The target was a nuclear transport factor 2 family protein from Alphaproteobacteria.

Target sequence: MADTDKELIVATVTDYMEGIRDGDGARIAHAFYSSVNLNSLDADGNLVLTPRSALEAMANSGTLPPNCSEITHIEINNDMALVKVIIDLPTLHYHDLLTLLRLNVGWKIVSKTYTTINK

Starting nanobody, numbered sequentially rather than by an antibody scheme: QVQLQESGGGLVQPGGSLRLSCAASGFTFSDYDMSWVRQAPGEGREWVSYINGSGTIKYYADSVKGRFTIARDNVKNTLYLLMDSLKSDDTAVYYCARANPDMLFPWFPSGADVWGQGTQVTVSS

The two are predicted to dock like this:
């Protein structure tokens, strides 16, 4: 039985979300294309590029704070998707925009851009 | 007043070595995790290395692993970055940064709450 594109996209994003929740760098690595940066701004508005490998290392270190997350939006256009995720922490939320492409090896996250919003 | 001040940058040939220092003041240094972050001309800030408060846990970006060593001296309130086998791609302004423990990713550039002014490292043939 073949899963729908939506089911496959949700499975990929779930690897990311649960990788963060559980400190599992391998699940994070599985969700992303290999050479992806995480894009954000610092407090002065400068572009910050964080390689995926840094996120994997931090997850595997067991030092991530308690967190949970949910998908708040999925938009699918042919072989491309946009997924929004909110990650909840004690004092703030992360708001992720994830873009995915249907590669030969499956749906992968090819871009993450995010910001934080204080509670 | 909380301050971080980097020093030790300079011009060096490929294959050379440098030791960067970051003097911390105005806070209990040993209570905070610290990072080194760099910014090449025209690029965003790139995380380089992380060390926890006690100095027992260290991480490195893949691009510097095996060549750079992070260390701290909690008696002297100083963070260090020992850079060996320097390459032209290492040319950047290097910042030390204090981690904000409230962030999901406290040791990444977006998770720092105090920054130094930076020190220039130039690797040229």
């Amino acid at each position: 039985m073949a899963d729908t594109d939506k089911e496959l996209i949700v499975a990929t994003v779930t690897d990311y979300m649960e990788g963060i929740r559980d400190g599992d760098g391998a699940r994070i690595a599985h969700a992303f294309y290999s050479s992806v940066n995480l894009n954000s701004l610092d407090a002065d508005g400068n572009l910050v590029l964080t390689p995926r490998s840094a996120l994997e290392a931090m997850a595997n270190s067991g030092t991530l704070p308690p967190n949970c997350s949910e998908i708040t939006h999925i938009e699918i256009n042919n072989d491309m998707a946009l997924v929004k995720v909110i990650i909840d922490l004690p004092t703030l939320h992360y708001h992720d925009l994830l873009t995915l492409l249907r590669l030969n090896v499956g749906w992968k996250i090819v871009s993450k851009t995010y910001t934080t919003i204080n509670k | 007043q909380v301050q971080l001040q980097e020093s030790g940058g300079g011009l060096v040939q490929p294959g050379g070595s440098l030791r960067l220092s970051c003097a911390a003041s105005g806070f209990t240094f040993s209570d905070y995790d610290m990072s080194w972050v760099r910014q090449a001309p025209g690029e965003g800030r790139e995380w380089v290395s992380y060390i926890n408060g006690s100095g027992t846990i260290k991480y490195y970006a893949d691009s510097v692993k095996g060549r750079f060593t992070i260390a701290r001296d909690n008696v002297k309130n100083t963070l260090y970055l020992l850079m060996d086998s320097l390459k032209s791609d290492d040319t950047a302004v290097y910042y030390c940064a204090r981690a904000n423990p409230d962030m999901l990713f406290p040791w990444f550039p977006s998770g720092a709450d105090v920054w130094g002014q930076g020190t220039q490292v130039t690797v040229s043939s």

All structures and effects on binding described here were predicted by computation, not measured in a laboratory.

## Step 1: Phe105Leu and Pro106Ala

The paired CDR3 replacements Phe105Leu and Pro106Ala were predicted to be tolerated, without gain, so the starting design remained the reference. Phe105 had packed against target Ile20, Leu55, Met58, Leu64 and Tyr94. Leucine kept Leu55 and Tyr94, adding contact with target Tyr114 and a backbone hydrogen bond to Tyr94, while Ala106 only grazed Met58, where proline had rested. Gains and losses may have cancelled.

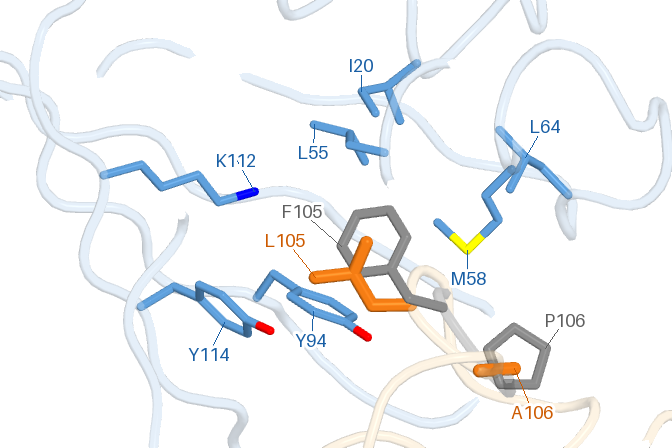
Phe105Leu and Pro106Ala, with old side chains in gray, new ones in orange and target residues, including Leu55, Met58 and Tyr94, in blue. Each close-up shows one of several predicted models, with close polar atoms joined by dashes; only those that persist from model to model count as bonds in the text.

## Step 2: Tyr59Arg and Leu104Tyr

With Tyr59Arg in CDR2 and Leu104Tyr in CDR3, the modelled interaction got weaker. Tyr59 had lain against target Ala57 and Ser61, and Leu104 among target Ile20, Pro65, Asn67, Ile87, Leu89 and Tyr94. Tyrosine may have been too bulky for that largely nonpolar pocket, but the variant could not be placed reliably, and either replacement could have been responsible.

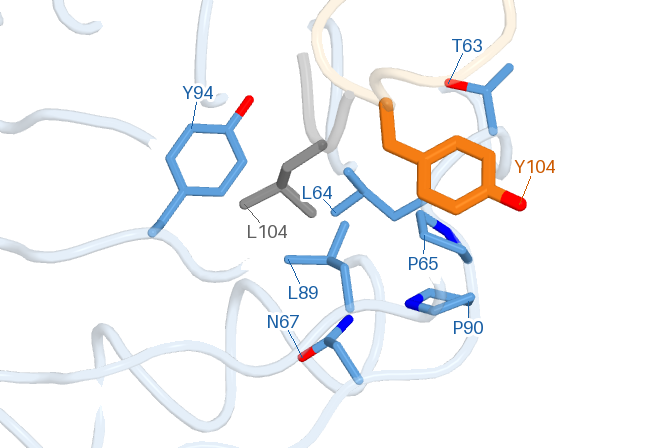
Leu104Tyr with target Pro65, Asn67, Leu89 and Tyr94.

## Step 3: Phe105Met

Phe105Met came out level in the prediction and was not kept. The model gave no dependable binding geometry, leaving it unclear whether the flexible, nonpolar methionine took over the ring's contacts.

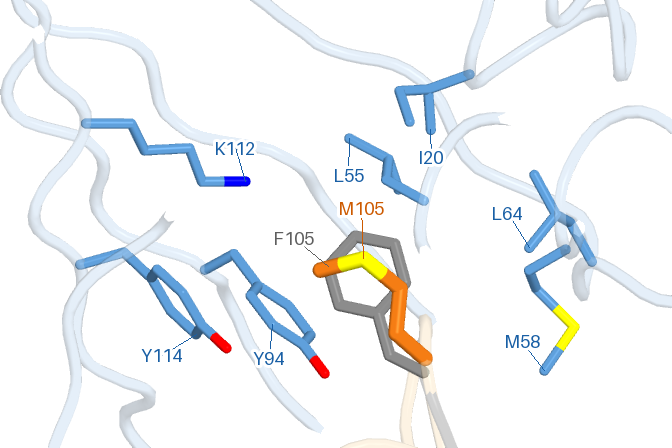
Phe105Met with target Ile20, Leu55, Met58 and Tyr94.

## Step 4: Pro106Arg

Pro106Arg made the modelled interaction much stronger, and the variant became the reference. Proline's packing against target Met58 gave way to a hydrogen bond from arginine to the backbone of target Thr63. Its CDR3 neighbours gained too: Trp107 hydrogen-bonded to Thr63, and Phe105 reached target Tyr114 and formed a backbone hydrogen bond to target Tyr94. Exchanging a rigid proline for a long hydrogen-bond donor may have let the whole loop settle more closely.

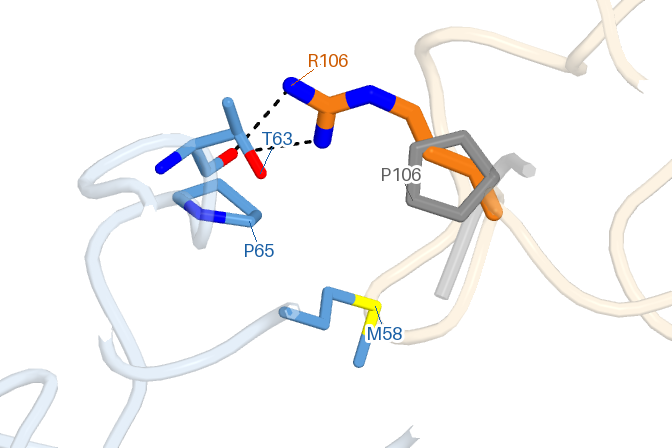
Pro106Arg with target Met58, Thr63 and Pro65.

## Step 5: Met103Ala

The CDR3 replacement Met103Ala came out behind the new reference in the prediction. Methionine had only brushed target Pro65, Leu89, Leu92, Tyr94 and Thr116, and alanine retained faint contact with Pro65 and Tyr94. Binder Phe105 also lost its backbone hydrogen bond to Tyr94, suggesting that methionine helped position the loop despite its light touch.

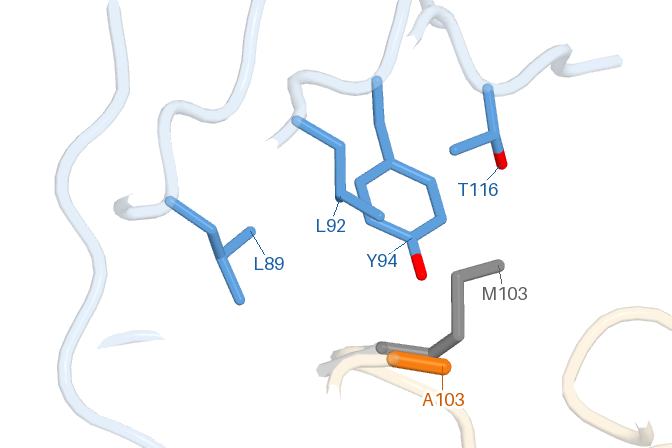
Met103Ala with target Leu89, Leu92, Tyr94 and Thr116.

## Step 6: Tyr59Asn and Pro109Leu

Together, Tyr59Asn and the CDR3 replacement Pro109Leu were predicted to be severely damaging. The shorter Asn59 gave up tyrosine's packing on target Ser61 and scarcely reached target Ala57. Leu109 still met target Val48, as proline had, but binder Phe108 lost contact with target Leu55. Loss of the aromatic surface, of proline's restraint on the loop, or of both could explain the decline.

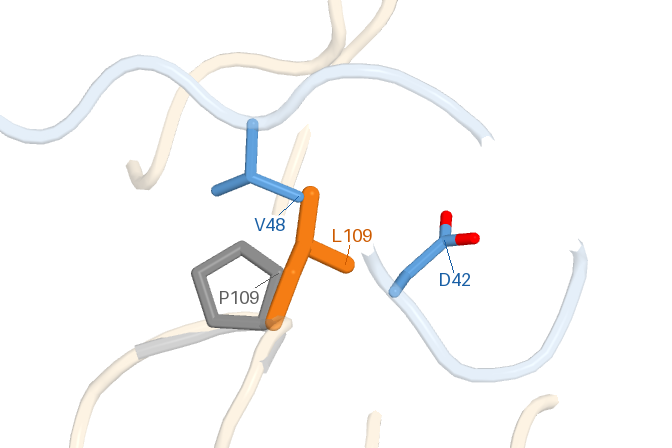
Pro109Leu with target Asp42 and Val48.

## Step 7: Asp102Leu and Pro109Arg

The modelled interaction got much weaker with Asp102Leu and Pro109Arg, both in CDR3. Asp102 had only skirted target Leu89 and Thr91, whereas Pro109 had rested on target Val48. A flexible, charged arginine seemed a poor match for that valine, but no reliable pose emerged to separate the two effects.

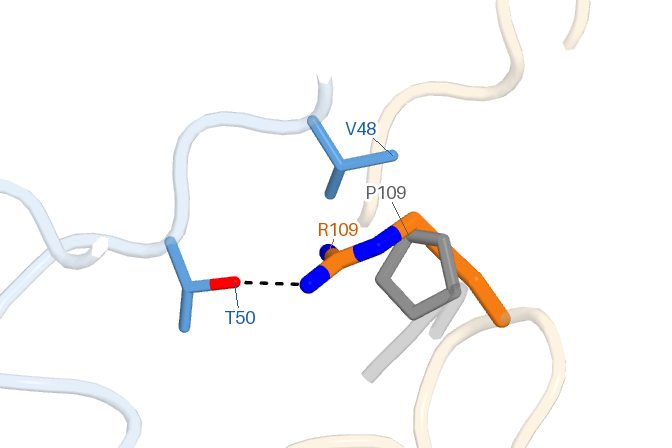
Pro109Arg with target Val48 and Thr50.

## Step 8: Tyr50Pro and Leu104Asp

Combining Tyr50Pro in CDR2 with Leu104Asp was predicted to be damaging. Asp104 lost leucine's pocket contacts and backbone hydrogen bond to target Tyr94, and Pro50 lost tyrosine's marginal contact with target Thr63. The nanobody shifted: its framework residues Arg45 and Trp47 gained contacts along a target strand, while its Phe105 left target Ile20 and Leu55. The cost of burying a carboxylate was a plausible cause, although proline may also have distorted CDR2.

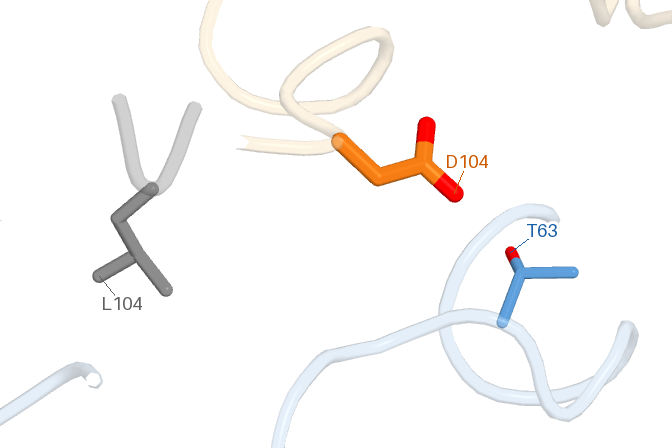
Leu104Asp with target Thr63, the old binder superimposed on the new pose.

## Step 9: Phe108Trp

Phe108Trp, in CDR3, weakened the modelled interaction. Phenylalanine had fitted against target Thr50, Ala54, Leu55 and Met58. Tryptophan added a hydrogen bond to Thr50 and contact with target Pro51 but lost Leu55, and binder Trp107 lost its bond to target Thr63. The larger ring apparently fitted less well, and its new contacts did not compensate.

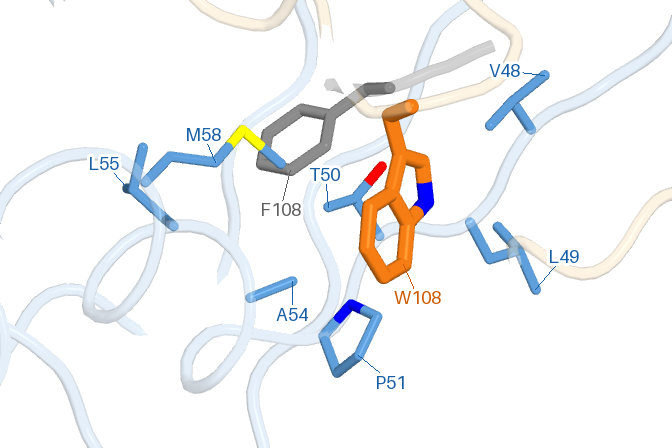
Phe108Trp with target Thr50, Pro51, Ala54, Leu55 and Met58.

## Step 10: Met103Gly and Ser110His

A variant carrying Met103Gly and Ser110His in CDR3 fell far behind in the prediction. Ser110 had hydrogen-bonded to target Tyr114, and histidine may have crowded that site, while glycine removed a side chain already implicated in step 5. Both explanations remained tentative because the variant's placement was uncertain.

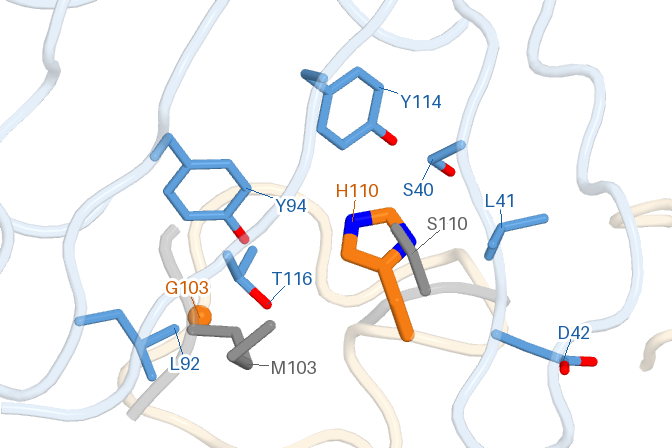
Ser110His and Met103Gly with target Ser40, Leu92, Tyr94 and Tyr114.

## Step 11: Met103Asp and Phe108Leu

Met103Asp with Phe108Leu was predicted to be damaging. Asp103 formed a hydrogen bond to target Tyr94, but binder Leu104 lost its own backbone bond to that residue and its contact with target Asn67. The smaller Leu108 kept target Thr50 and Met58 while giving up Ala54 and Leu55. The new polar contact seemingly could not offset the combined losses.

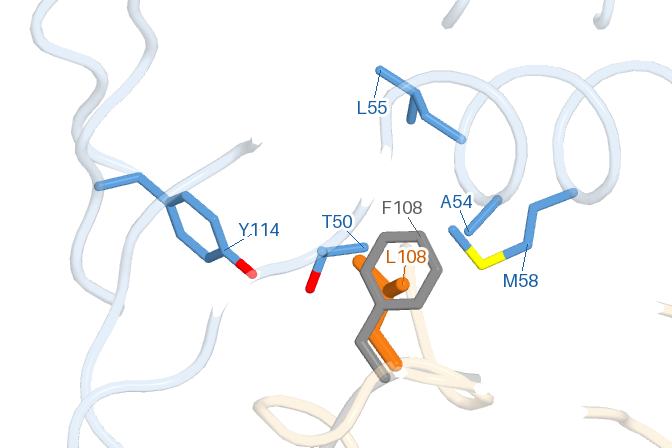
Phe108Leu with target Thr50, Ala54, Leu55 and Met58.

## Step 12: Ser110Asp

Ser110Asp came out ahead in the prediction and joined Pro106Arg in the reference. Serine had hydrogen-bonded to target Tyr114 alone, whereas aspartate bonded to and packed against both Tyr114 and target Ser40. Its short, branched carboxylate appeared well suited to bridging these hydroxyl-bearing strand residues. Elsewhere, binder Arg45 gained contact with target Asn46, and binder Phe105 with target Ile87.

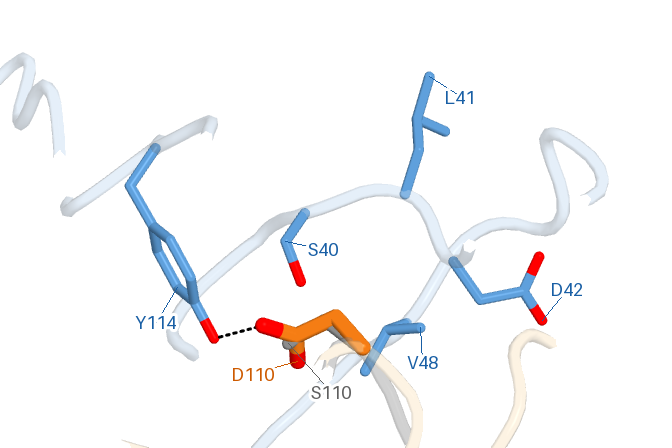
Ser110Asp with target Ser40, Asp42 and Tyr114.

## Step 13: Phe105Tyr

Phe105Tyr left the modelled interaction essentially unchanged, and the reference stood. Tyrosine hydrogen-bonded to target Tyr16 and Lys112 but lost phenylalanine's contacts with target Ile20 and Ile87 and the backbone bond to target Tyr94. The site thus offered partners for a hydroxyl group, though the exchange appeared to be an even one.

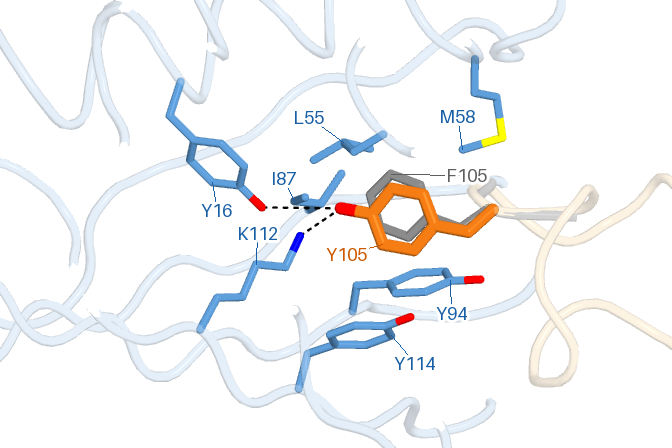
Phe105Tyr with target Tyr16, Tyr94, Lys112 and Tyr114.

## Step 14: Leu104Asn

On its own, Leu104Asn was predicted to be highly damaging. Leucine had sat among target Leu64, Pro65, Asn67, Ile87, Leu89 and Tyr94, and the variant yielded no trustworthy pose. Because asparagine is similar in size but polar, the result pointed to a need for nonpolar character here, consistent with step 8.

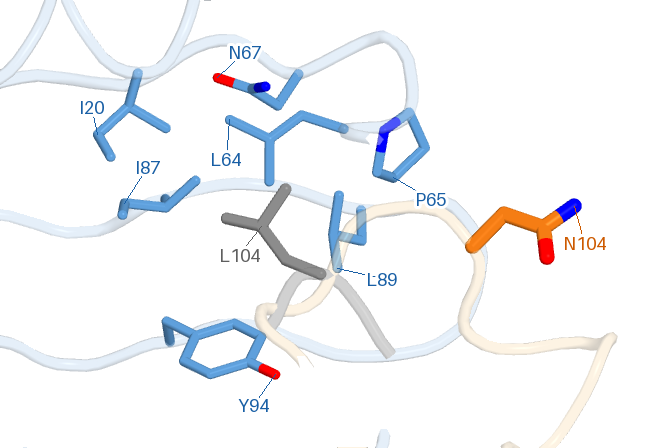
Leu104Asn with target Pro65, Ile87, Leu89 and Tyr94, the variant superimposed on the earlier design's pose.

## Step 15: Tyr59Phe and Trp107Ser

Tyr59Phe and the CDR3 replacement Trp107Ser put the design far behind in the prediction. Tryptophan had covered Ala57, Met58 and Ser61 on a target helix and hydrogen-bonded to target Thr63, and serine retained only Met58. Phe59 spread over the same helical patch, but binder Asp62 lost its hydrogen bond to target Ser53. Removing the broad indole ring was the likelier cause, although it was not tested alone.

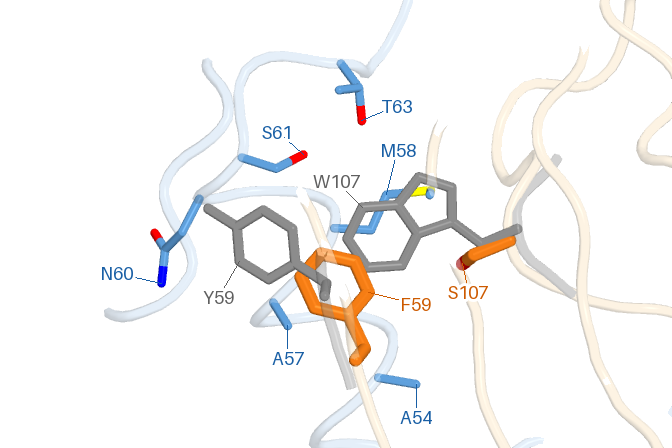
Trp107Ser and Tyr59Phe with target Ala57, Met58, Ser61 and Thr63.

## Step 16: Ile57Lys and Phe105Tyr

Ile57Lys in CDR2, together with Phe105Tyr, was predicted to be advantageous, and both entered the reference. Tyr105 hydrogen-bonded to target Lys112 and reached target Leu64, again giving up Ile20, Ile87 and the backbone bond to Tyr94. Binder Met103 and Leu104 gained packing on target Leu92 and Ile20, respectively, as they also had in step 13. Since Phe105Tyr alone had been neutral, Lys57 seemed to matter, by itself or in combination. Neither isoleucine nor lysine at that position touched the target consistently, so the contacts did not explain the gain.

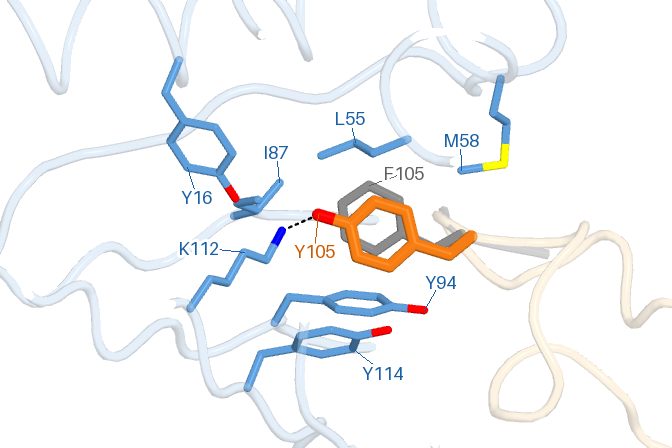
Phe105Tyr with target Leu55, Met58, Tyr94, Lys112 and Tyr114.

## The resulting design

The best design overall carried Ile57Lys, Phe105Tyr, Pro106Arg and Ser110Asp. It came out far ahead of the start in the prediction, with a confidently modelled interface.

Final sequence: QVQLQESGGGLVQPGGSLRLSCAASGFTFSDYDMSWVRQAPGEGREWVSYINGSGTKKYYADSVKGRFTIARDNVKNTLYLLMDSLKSDDTAVYYCARANPDMLYRWFPDGADVWGQGTQVTVSS

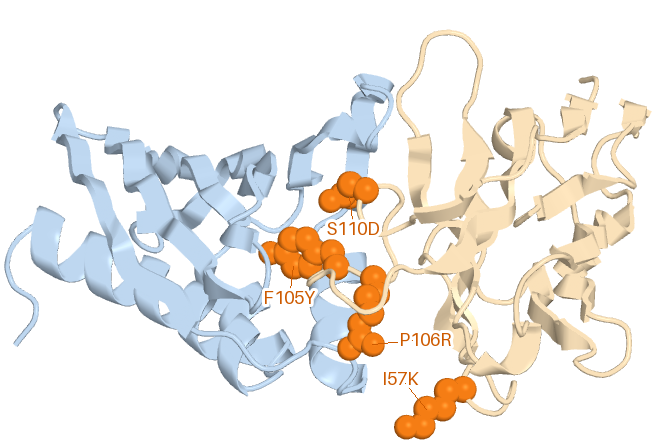
The whole final complex, with the target in pale blue, the binder in pale orange and side chains that differ from the start as orange spheres.

## What the predictions favored

CDR3 carried most of the interface. The predictions favored a nonpolar core of Leu104 in the pocket lined by target Ile87, Leu89 and Tyr94, with Trp107 and Phe108 around target Met58 and support from Met103 and probably Pro109. Around this core they favored hydrogen bonding, from Arg106 to the backbone of target Thr63 and from Asp110 to target Ser40 and Tyr114. Binder position 105 accepted several nonpolar or aromatic side chains, and tyrosine came out ahead only alongside Lys57. Outside the loop, binder Tyr59 rested on the target helix, and framework Arg45, never varied, formed a salt bridge with target Asp42 and backbone bonds with target Leu47 and Leu49.

The clearest things to avoid in the binder were a polar residue at 104, truncation at 103 and a larger ring at 108. Paired replacements also argued, less directly, against shrinking Trp107 or Phe108 and against replacing Pro109. An added hydrogen bond did not reliably improve predicted binding when existing packing was lost to make it.